User: The target is a STAS domain-containing protein from Marinomonas.

Target sequence: MSYVEIYDDLIKVKLFGVVNRFDDYTLEFLSDMKVSKIEFDFKNAETIDSYFVGLFFMLYTKGTISFDFYRVNNYCRDVLDMACVYQLVNY

Starting antibody Fv, with heavy (HC) and light (LC) chains each numbered sequentially: VH: EVQLVESGGGLVQPKGSLKLSCAASGFKLSHSAMNWVRQAPGKGLEWVARIRINKKKIVTYYADSVKDRFTISRDDSQSMLYLQMNNLKTEDTAMYYCVRDNLDYWGQGTSVTVSS VL: DIQMTQSPASLSASVGETVTITCRASGNIYSRLAWFQQKQGKSPQLLVYNADDLADGVPSRFSGSGSGTQYSLKINSLQPEDFGSYYCQHDSREPWTFGGGTKLEIK

The two are predicted to dock like this:
Amino acid sequence: MSYVEIYDDLIKVKLFGVVNRFDDYTLEFLSDMKVSKIEFDFKNAETIDSYFVGLFFMLYTKGTISFDFYRVNNYCRDVLDMACVYQLVNY
Amino acid sequence: EVQLVESGGGLVQPKGSLKLSCAASGFKLSHSAMNWVRQAPGKGLEWVARIRINKKKIVTYYADSVKDRFTISRDDSQSMLYLQMNNLKTEDTAMYYCVRDNLDYWGQGTSVTVSS
Amino acid sequence: DIQMTQSPASLSASVGETVTITCRASGNIYSRLAWFQQKQGKSPQLLVYNADDLADGVPSRFSGSGSGTQYSLKINSLQPEDFGSYYCQHDSREPWTFGGGTKLEIK
Repeated sequence: MSYVEIYDDLIKVKLFGVVNRFDDYTLEFLSDMKVSKIEFDFKNAETIDSYFVGLFFMLYTKGTISFDFYRVNNYCRDVLDMACVYQLVNY
Repeated sequence: EVQLVESGGGLVQPKGSLKLSCAASGFKLSHSAMNWVRQAPGKGLEWVARIRINKKKIVTYYADSVKDRFTISRDDSQSMLYLQMNNLKTEDTAMYYCVRDNLDYWGQGTSVTVSS
Repeated sequence: DIQMTQSPASLSASVGETVTITCRASGNIYSRLAWFQQKQGKSPQLLVYNADDLADGVPSRFSGSGSGTQYSLKINSLQPEDFGSYYCQHDSREPWTFGGGTKLEIK
């Protein structure tokens, strides 16, 4: 589950619980928005999986967005590490 | 557990140079952004420099007060963060802290005194 | 660059009182504001991040609030261990800056 907050050219995505999908609103919004920065806030995330990683890579390949991963817990960190996300952005 | 241990501080004359080190353990240094923050005696905190990976590249950031004089770097294979300080000034006198990511973990600090 | 103006610079209070420290940013920092506590002779410790999220292990008598350019840290029912220095800091966009600090002393 996720909440999206929008500021000028910054999007904050707050993650909650088991993050294995985003609602249609969030997906459409992230796909179409022209922003320079996305922040993923993991404070309330329990787990993520390949769905989140796939979404991150899709957004990353646009080439115009910088990312910030905030308050990543150990479980989510292990998933990001296994997907080699650390080669693209630190968290 | 995360540990950050700074070293390399000391007494140095103005226009001199000094290289600070920070040994990191309990996490993979190459996966996290890292910072130096300083505090002059009896004064507040000042963020100094940051190093991170962004868009597959190492990116560095500096406070205006140290830009072009200080260089942040890291050796991921040895889990070491560095701050090369050149052309030192008396106003660079401070306790220097090695700090992880968005300042969630702080080392104990190493003291630098720039004095004639 | 974004400058942080913190007030008051010093504050005297008694155990059990409620105090508020404020921080103003010179531009919108989008709630990317942290509060730190520093006790004499020690490294700073994170209290609050994202303006109102308590760091792990921080007592609930601490609370942060604010948005845009105006932020506050409130400490309810002061305890003896709460005396020390407090700093706000933004991490919205580099360079990062701290407020000037607030020294909280026992009356």

Every structure and effect reported here comes from a prediction model, not from measurement.

What happens with tryptophan in place of LC Tyr30, in CDR-L1?

Advisor: The variant is predicted to bind far more weakly than the starting design, which remains the reference. Tyr30 rests against the target's Tyr7 and Leu10, and its backbone hydrogen-bonds to Lys12. With tryptophan, the model finds no reliable binding arrangement, perhaps because the double ring is too bulky here.

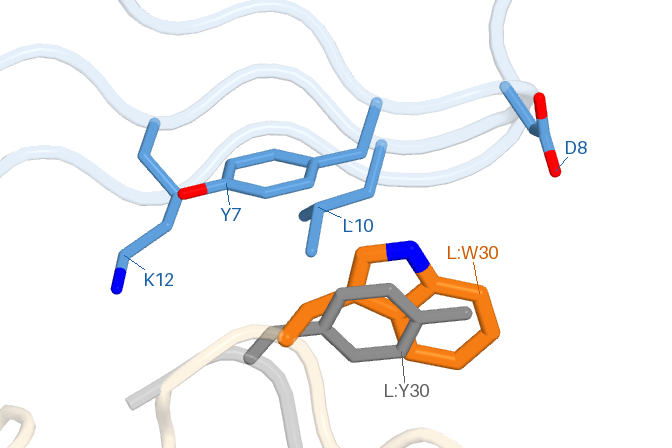
Tryptophan (orange) in place of LC Tyr30 (gray), with target Tyr7, Asp8, Leu10 and Lys12 (blue). Only one of the repeated predictions is pictured each time, with dashes for its possible hydrogen bonds; some don't hold up in repeat predictions, and the text doesn't count them.

User: And histidine in place of HC Asn102, in CDR-H3?

Advisor: It ranks higher and becomes the reference. Asparagine lies against the target's Tyr70; histidine keeps that contact and adds a hydrogen bond to Asp68. A polar ring plausibly suits a spot with both an aromatic and an acidic neighbor.

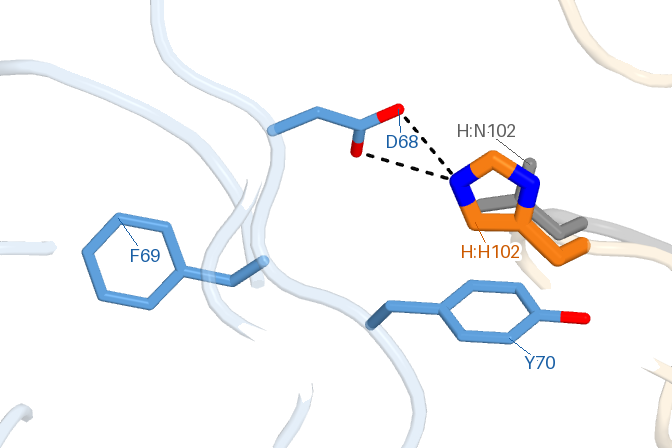
Histidine in place of HC Asn102, with target Asp68, Phe69 and Tyr70.

User: What about isoleucine in place of LC Leu54, in CDR-L2?

Advisor: The ranking is about the same, so the reference stays. Leucine only grazes the target's Lys43, and isoleucine makes no consistent contact, so there seems little to gain or lose.

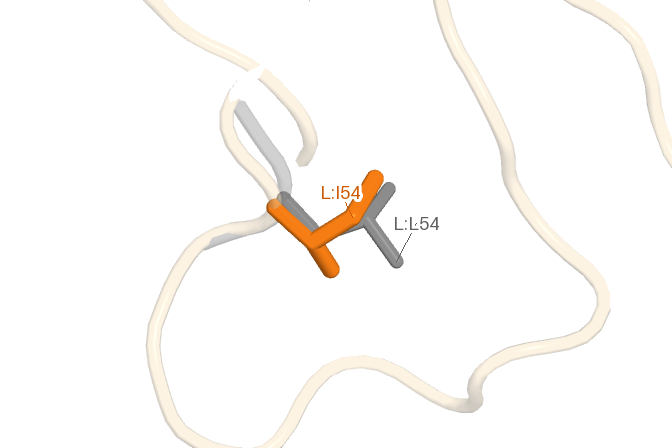
Isoleucine in place of LC Leu54, with no target residue near enough to show.

User: How does isoleucine in place of HC His31, in CDR-H1, fare?

Advisor: It is far less likely to bind, by the model, and is dropped. His31 hydrogen-bonds to the target's Asp81 and leans on Asp81 and Tyr86, while its backbone bonds to Asn90 and Tyr91. The isoleucine variant has no dependable predicted complex. A branched hydrocarbon cannot hydrogen-bond to Asp81, and may unsettle those backbone bonds too.

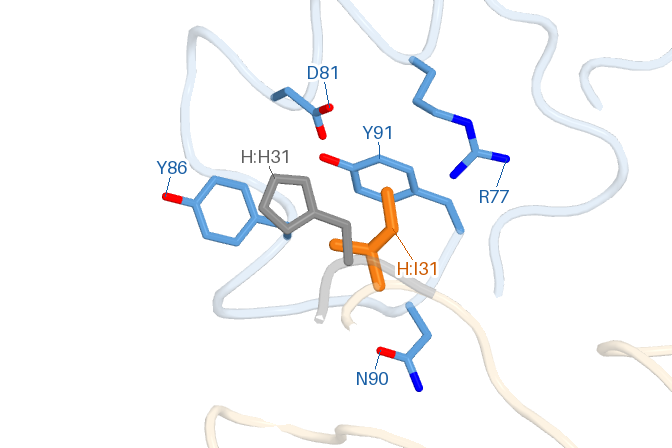
Isoleucine in place of HC His31, with target Arg77, Asp81, Tyr86, Asn90 and Tyr91.

User: Take aspartate in place of HC Asn54, in CDR-H2, together with aspartate in place of LC Ala55, in CDR-L2.

Advisor: This is a better predicted binder, and both replacements enter the reference. Asn54 only brushes the target's Ser66, Phe67, Leu88 and Val89, whereas Asp54 hydrogen-bonds to Ser66. LC Asp55 just reaches the target's Arg71, where alanine had no lasting contact. Elsewhere, HC Lys55 settles against target Ile65, and HC Arg100 no longer sits near the similarly charged target Arg77. Either replacement, or both, could account for the gain.

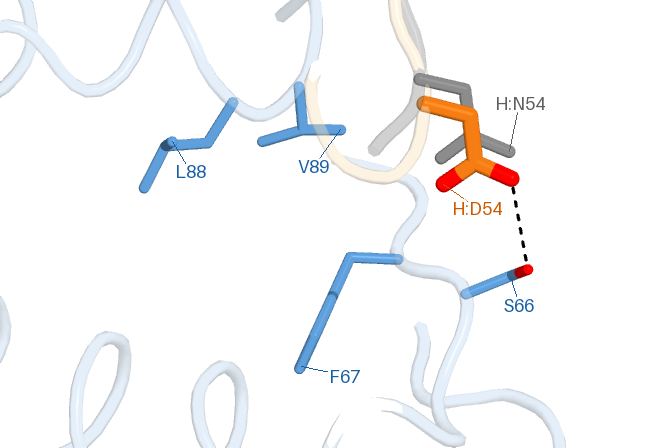
Aspartate in place of HC Asn54, with target Ser66, Phe67, Leu88 and Val89.

User: What about tyrosine in place of HC Ser32, phenylalanine in place of HC His102 and glutamate in place of LC Asp55?

Advisor: The variant is predicted to bind more tightly and takes over as the reference. In CDR-H1, Ser32 hardly meets the target's Asn90 and Tyr91, but tyrosine lies along Arg77 and hydrogen-bonds to it. His102 by now rests only on target Tyr70, while phenylalanine covers Asp68 as well. Glutamate, one carbon longer than aspartate, forms a salt bridge with target Arg71.

HC Ala33 and Lys55 also gain contact with target Asn90 and Thr64, respectively, though HC Ile53 and Arg74 each lose a hydrogen bond to Asn90. No single replacement can take the credit.

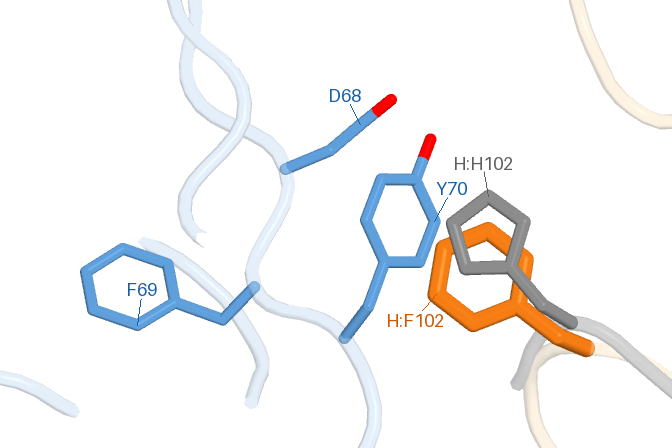
Phenylalanine in place of HC His102, with target Asp68, Phe69 and Tyr70.

User: And proline in place of HC Ala33, with threonine in place of HC Ile53?

Advisor: That ranks worse, and the reference holds. Proline touches the target's Asn90 as alanine does. Ile53, in CDR-H2, nestles against Leu88, Val89 and Asn90; threonine loses the packing with Asn90 but gains a backbone bond to it. LC Arg32 also comes near target Lys37, another positive charge. Threonine's polarity or proline's rigidity could be the cost.

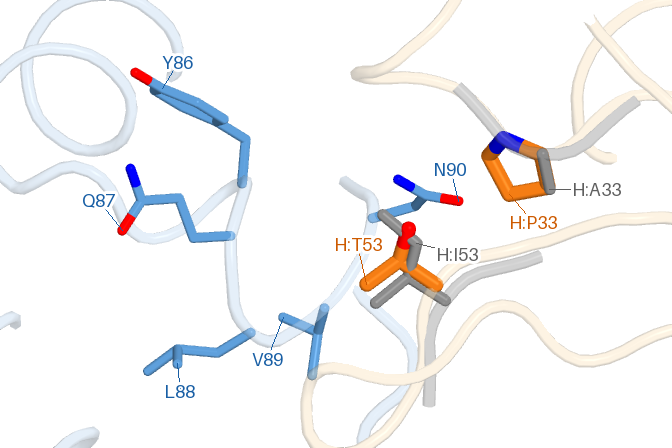
Threonine in place of HC Ile53 and proline in place of HC Ala33, with target Leu88, Val89 and Asn90.

User: Next, isoleucine in place of HC Lys55, isoleucine in place of HC Phe102 and arginine in place of LC Tyr30?

Advisor: The result is a much poorer predicted binder and is set aside. Lys55 lies against the target's Thr64 and Ile65 and shares a backbone hydrogen bond with Leu88; isoleucine loses that bond and only skims the area. Ile102 keeps target Tyr70 but loses Asp68, while Arg30 retains the tyrosine's contacts. HC Arg52 also approaches the like charge of target Lys37, which loses its bond to the LC Ser92 backbone. The contacts suggest the HC replacements are costly, but none is isolated.

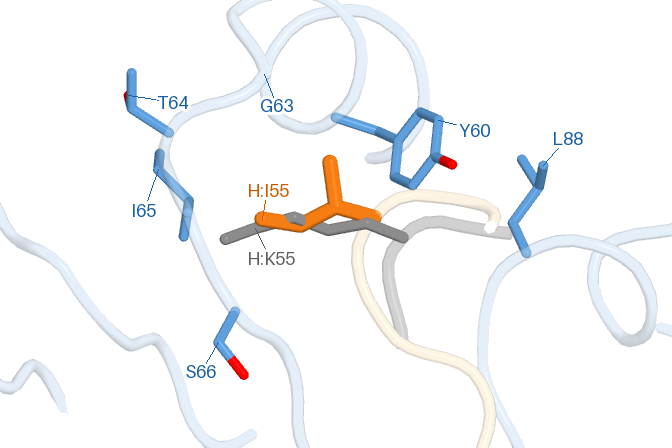
Isoleucine in place of HC Lys55, with target Tyr60, Gly63, Thr64, Ile65 and Leu88.

User: What does phenylalanine in place of LC Tyr30 do?

Advisor: Predicted binding is essentially unchanged, and tyrosine stays. Phenylalanine preserves the contacts with the target's Tyr7 and Leu10 and the backbone bond to Lys12. The hydroxyl appears dispensable, which fits the idea that tryptophan's problem is size.

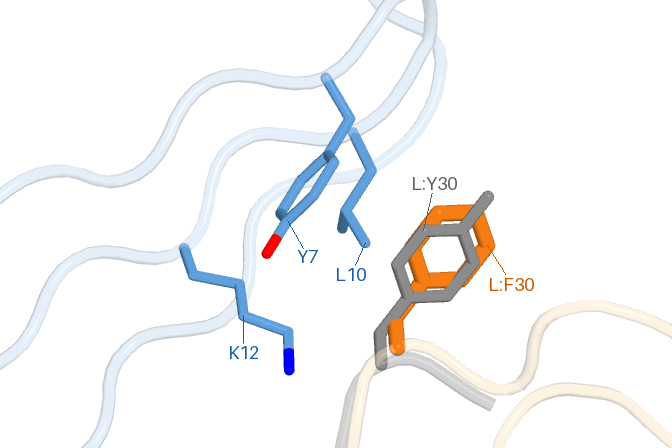
Phenylalanine in place of LC Tyr30, with target Tyr7, Leu10 and Lys12.

User: And phenylalanine in place of LC Tyr49, in the framework?

Advisor: It ranks level with the reference and is not adopted. Both rings sit against the target's Lys43 and Arg71, and phenylalanine also reaches Tyr70, to no evident benefit. The ring probably matters more than its hydroxyl.

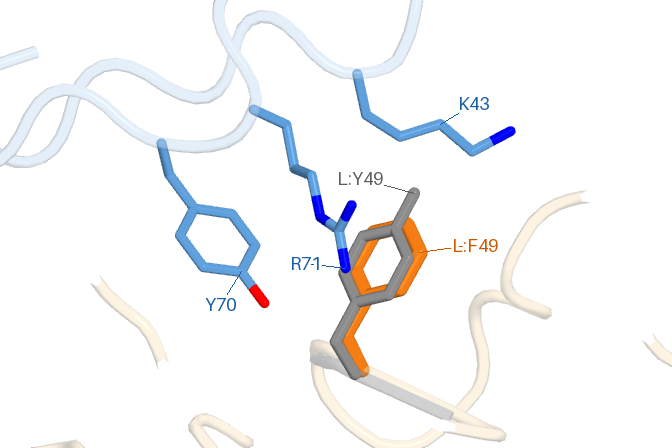
Phenylalanine in place of LC Tyr49, with target Lys43, Tyr70 and Arg71.

User: How about arginine in place of HC Lys55, glycine in place of HC Lys56 and asparagine in place of LC Arg32?

Advisor: The variant is about as likely to bind, by the model, so the reference stands. Arg55 trades contact with the target's Thr64 for Ser66 and adds a backbone bond to Tyr60. Gly56 loses lysine's packing against Leu88, yet both HC positions keep their backbone bonds to that residue. LC Arg32 rests on and hydrogen-bonds to target Tyr70; asparagine bonds to Lys12 and Glu39 instead. Other contacts shift, including the loss of LC Asp53's salt bridge to target Lys43, so gains and losses may cancel.

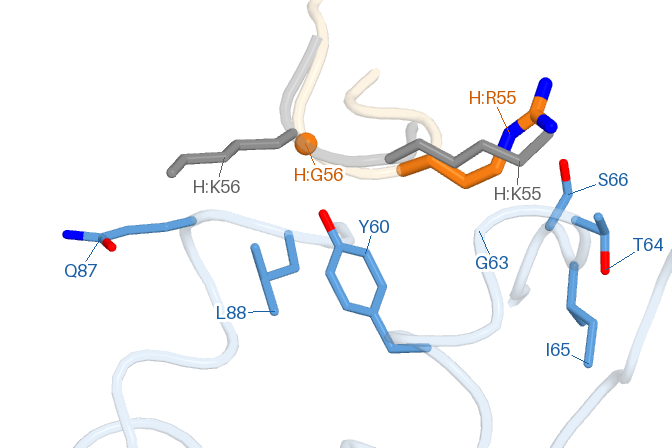
Arginine in place of HC Lys55 and glycine in place of HC Lys56, with target Tyr60, Ile65, Ser66 and Leu88.

User: What about valine in place of HC Ile53?

Advisor: It ranks neither higher nor lower, and isoleucine is kept. Valine still fits against the target's Leu88, Val89 and Asn90, with an extra backbone bond to Asn90. Since it is about threonine's size, the earlier loss more likely reflects polarity or the accompanying proline.

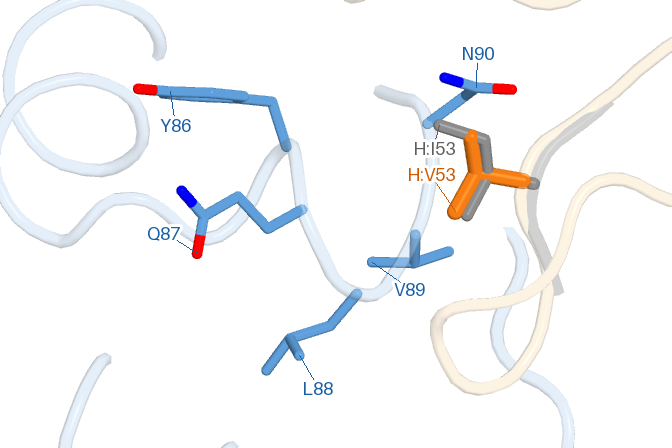
Valine in place of HC Ile53, with target Leu88, Val89 and Asn90.

User: Consider tryptophan in place of HC Tyr32, glutamine in place of HC Lys56 and leucine in place of HC Phe102.

Advisor: This combination ranks far lower and is discarded. Tryptophan still lies along the target's Arg77 but loses the hydrogen bond. Glutamine preserves lysine's contacts with Leu88. Leucine, like isoleucine before it, touches Tyr70 but not Asp68. The losses at HC positions 32 and 102 are plausible causes, though they cannot be separated.

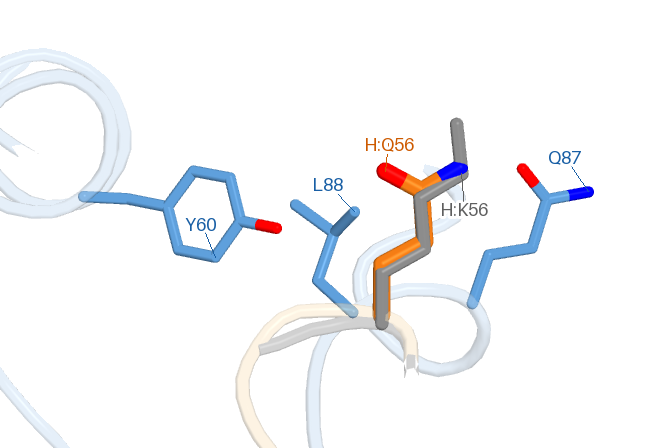
Glutamine in place of HC Lys56, with target Tyr60, Gln87 and Leu88.

User: And isoleucine in place of LC Glu55?

Advisor: It is a comparable predicted binder, leaving the reference as it is. The salt bridge to the target's Arg71 disappears and isoleucine makes only glancing contact, while LC Tyr49 gains a hydrogen bond to that arginine. Either the bridge contributes little or the new bond compensates.

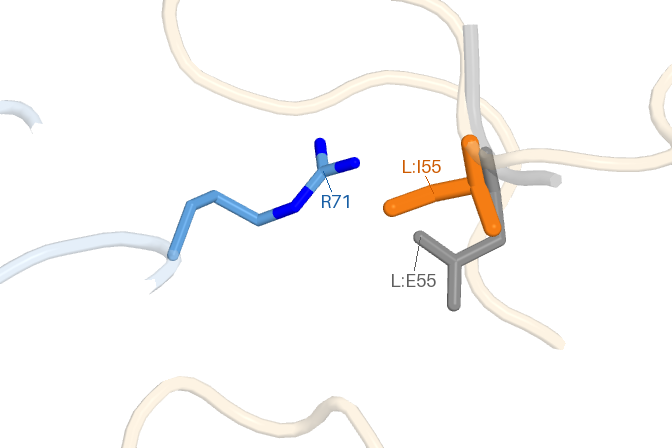
Isoleucine in place of LC Glu55, with target Arg71.

User: What happens with tyrosine in place of HC Asp54 and leucine in place of HC Phe102?

Advisor: The variant is predicted to bind much more weakly and is not kept. In the reference, Asp54 hydrogen-bonds to the target's Ser66, and Phe102 covers Asp68 and Tyr70. The new complex is too uncertain to read contacts from. Tyrosine may crowd Ser66, but every variant with an aliphatic residue at HC position 102 ranks far worse, so leucine is suspect too.

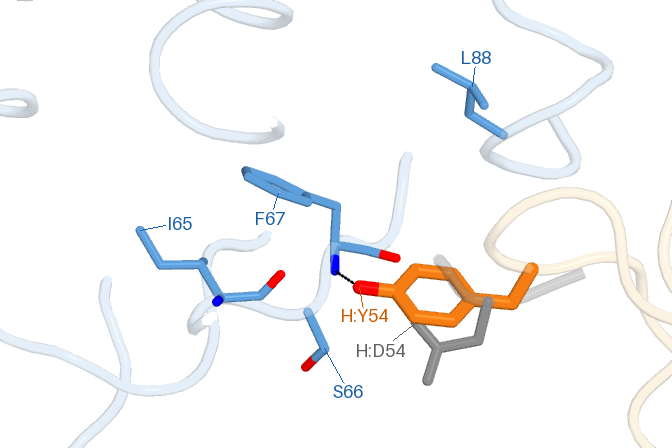
Tyrosine in place of HC Asp54, with target Ile65, Ser66, Phe67 and Leu88.

User: Which design is best overall, and what does this target want from a binder?

Advisor: The best is the reference carrying HC Tyr32, Asp54 and Phe102 with LC Glu55. It ranks far higher than the start, and its interface is confidently predicted.

Final sequence: VH: EVQLVESGGGLVQPKGSLKLSCAASGFKLSHYAMNWVRQAPGKGLEWVARIRIDKKKIVTYYADSVKDRFTISRDDSQSMLYLQMNNLKTEDTAMYYCVRDFLDYWGQGTSVTVSS VL: DIQMTQSPASLSASVGETVTITCRASGNIYSRLAWFQQKQGKSPQLLVYNADDLEDGVPSRFSGSGSGTQYSLKINSLQPEDFGSYYCQHDSREPWTFGGGTKLEIK

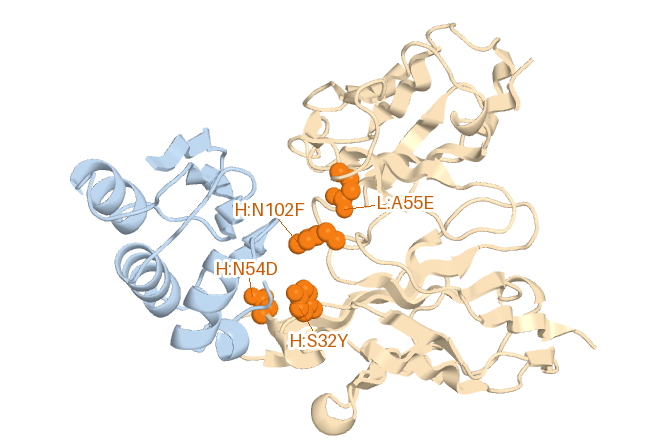
The final complex, with the target pale blue, the binder pale orange and side chains that differ from the start as orange spheres.

The predictions favor HC histidine at 31 against target Asp81 and Tyr86, and a flat ring at 102 against Asp68 and Tyr70. HC tyrosine at 32, facing Arg77, and aspartate at 54, facing Ser66, also look useful, though neither is tested alone. HC position 53 suits a branched hydrophobic residue, while 55 and 56 hold target Leu88 through their backbones, with lysine or arginine fitting at 55.

On the LC, tyrosine or phenylalanine serves at 30, beside target Tyr7 and Leu10, and at 49, beside Lys43 and Arg71. Position 55 need not be acidic.

The clearest things to avoid are tryptophan at LC 30 and isoleucine at HC 31. On evidence from combined replacements only, the predictions also disfavor leucine or isoleucine at HC 102, isoleucine at HC 55, and proline at HC 33 paired with threonine at 53.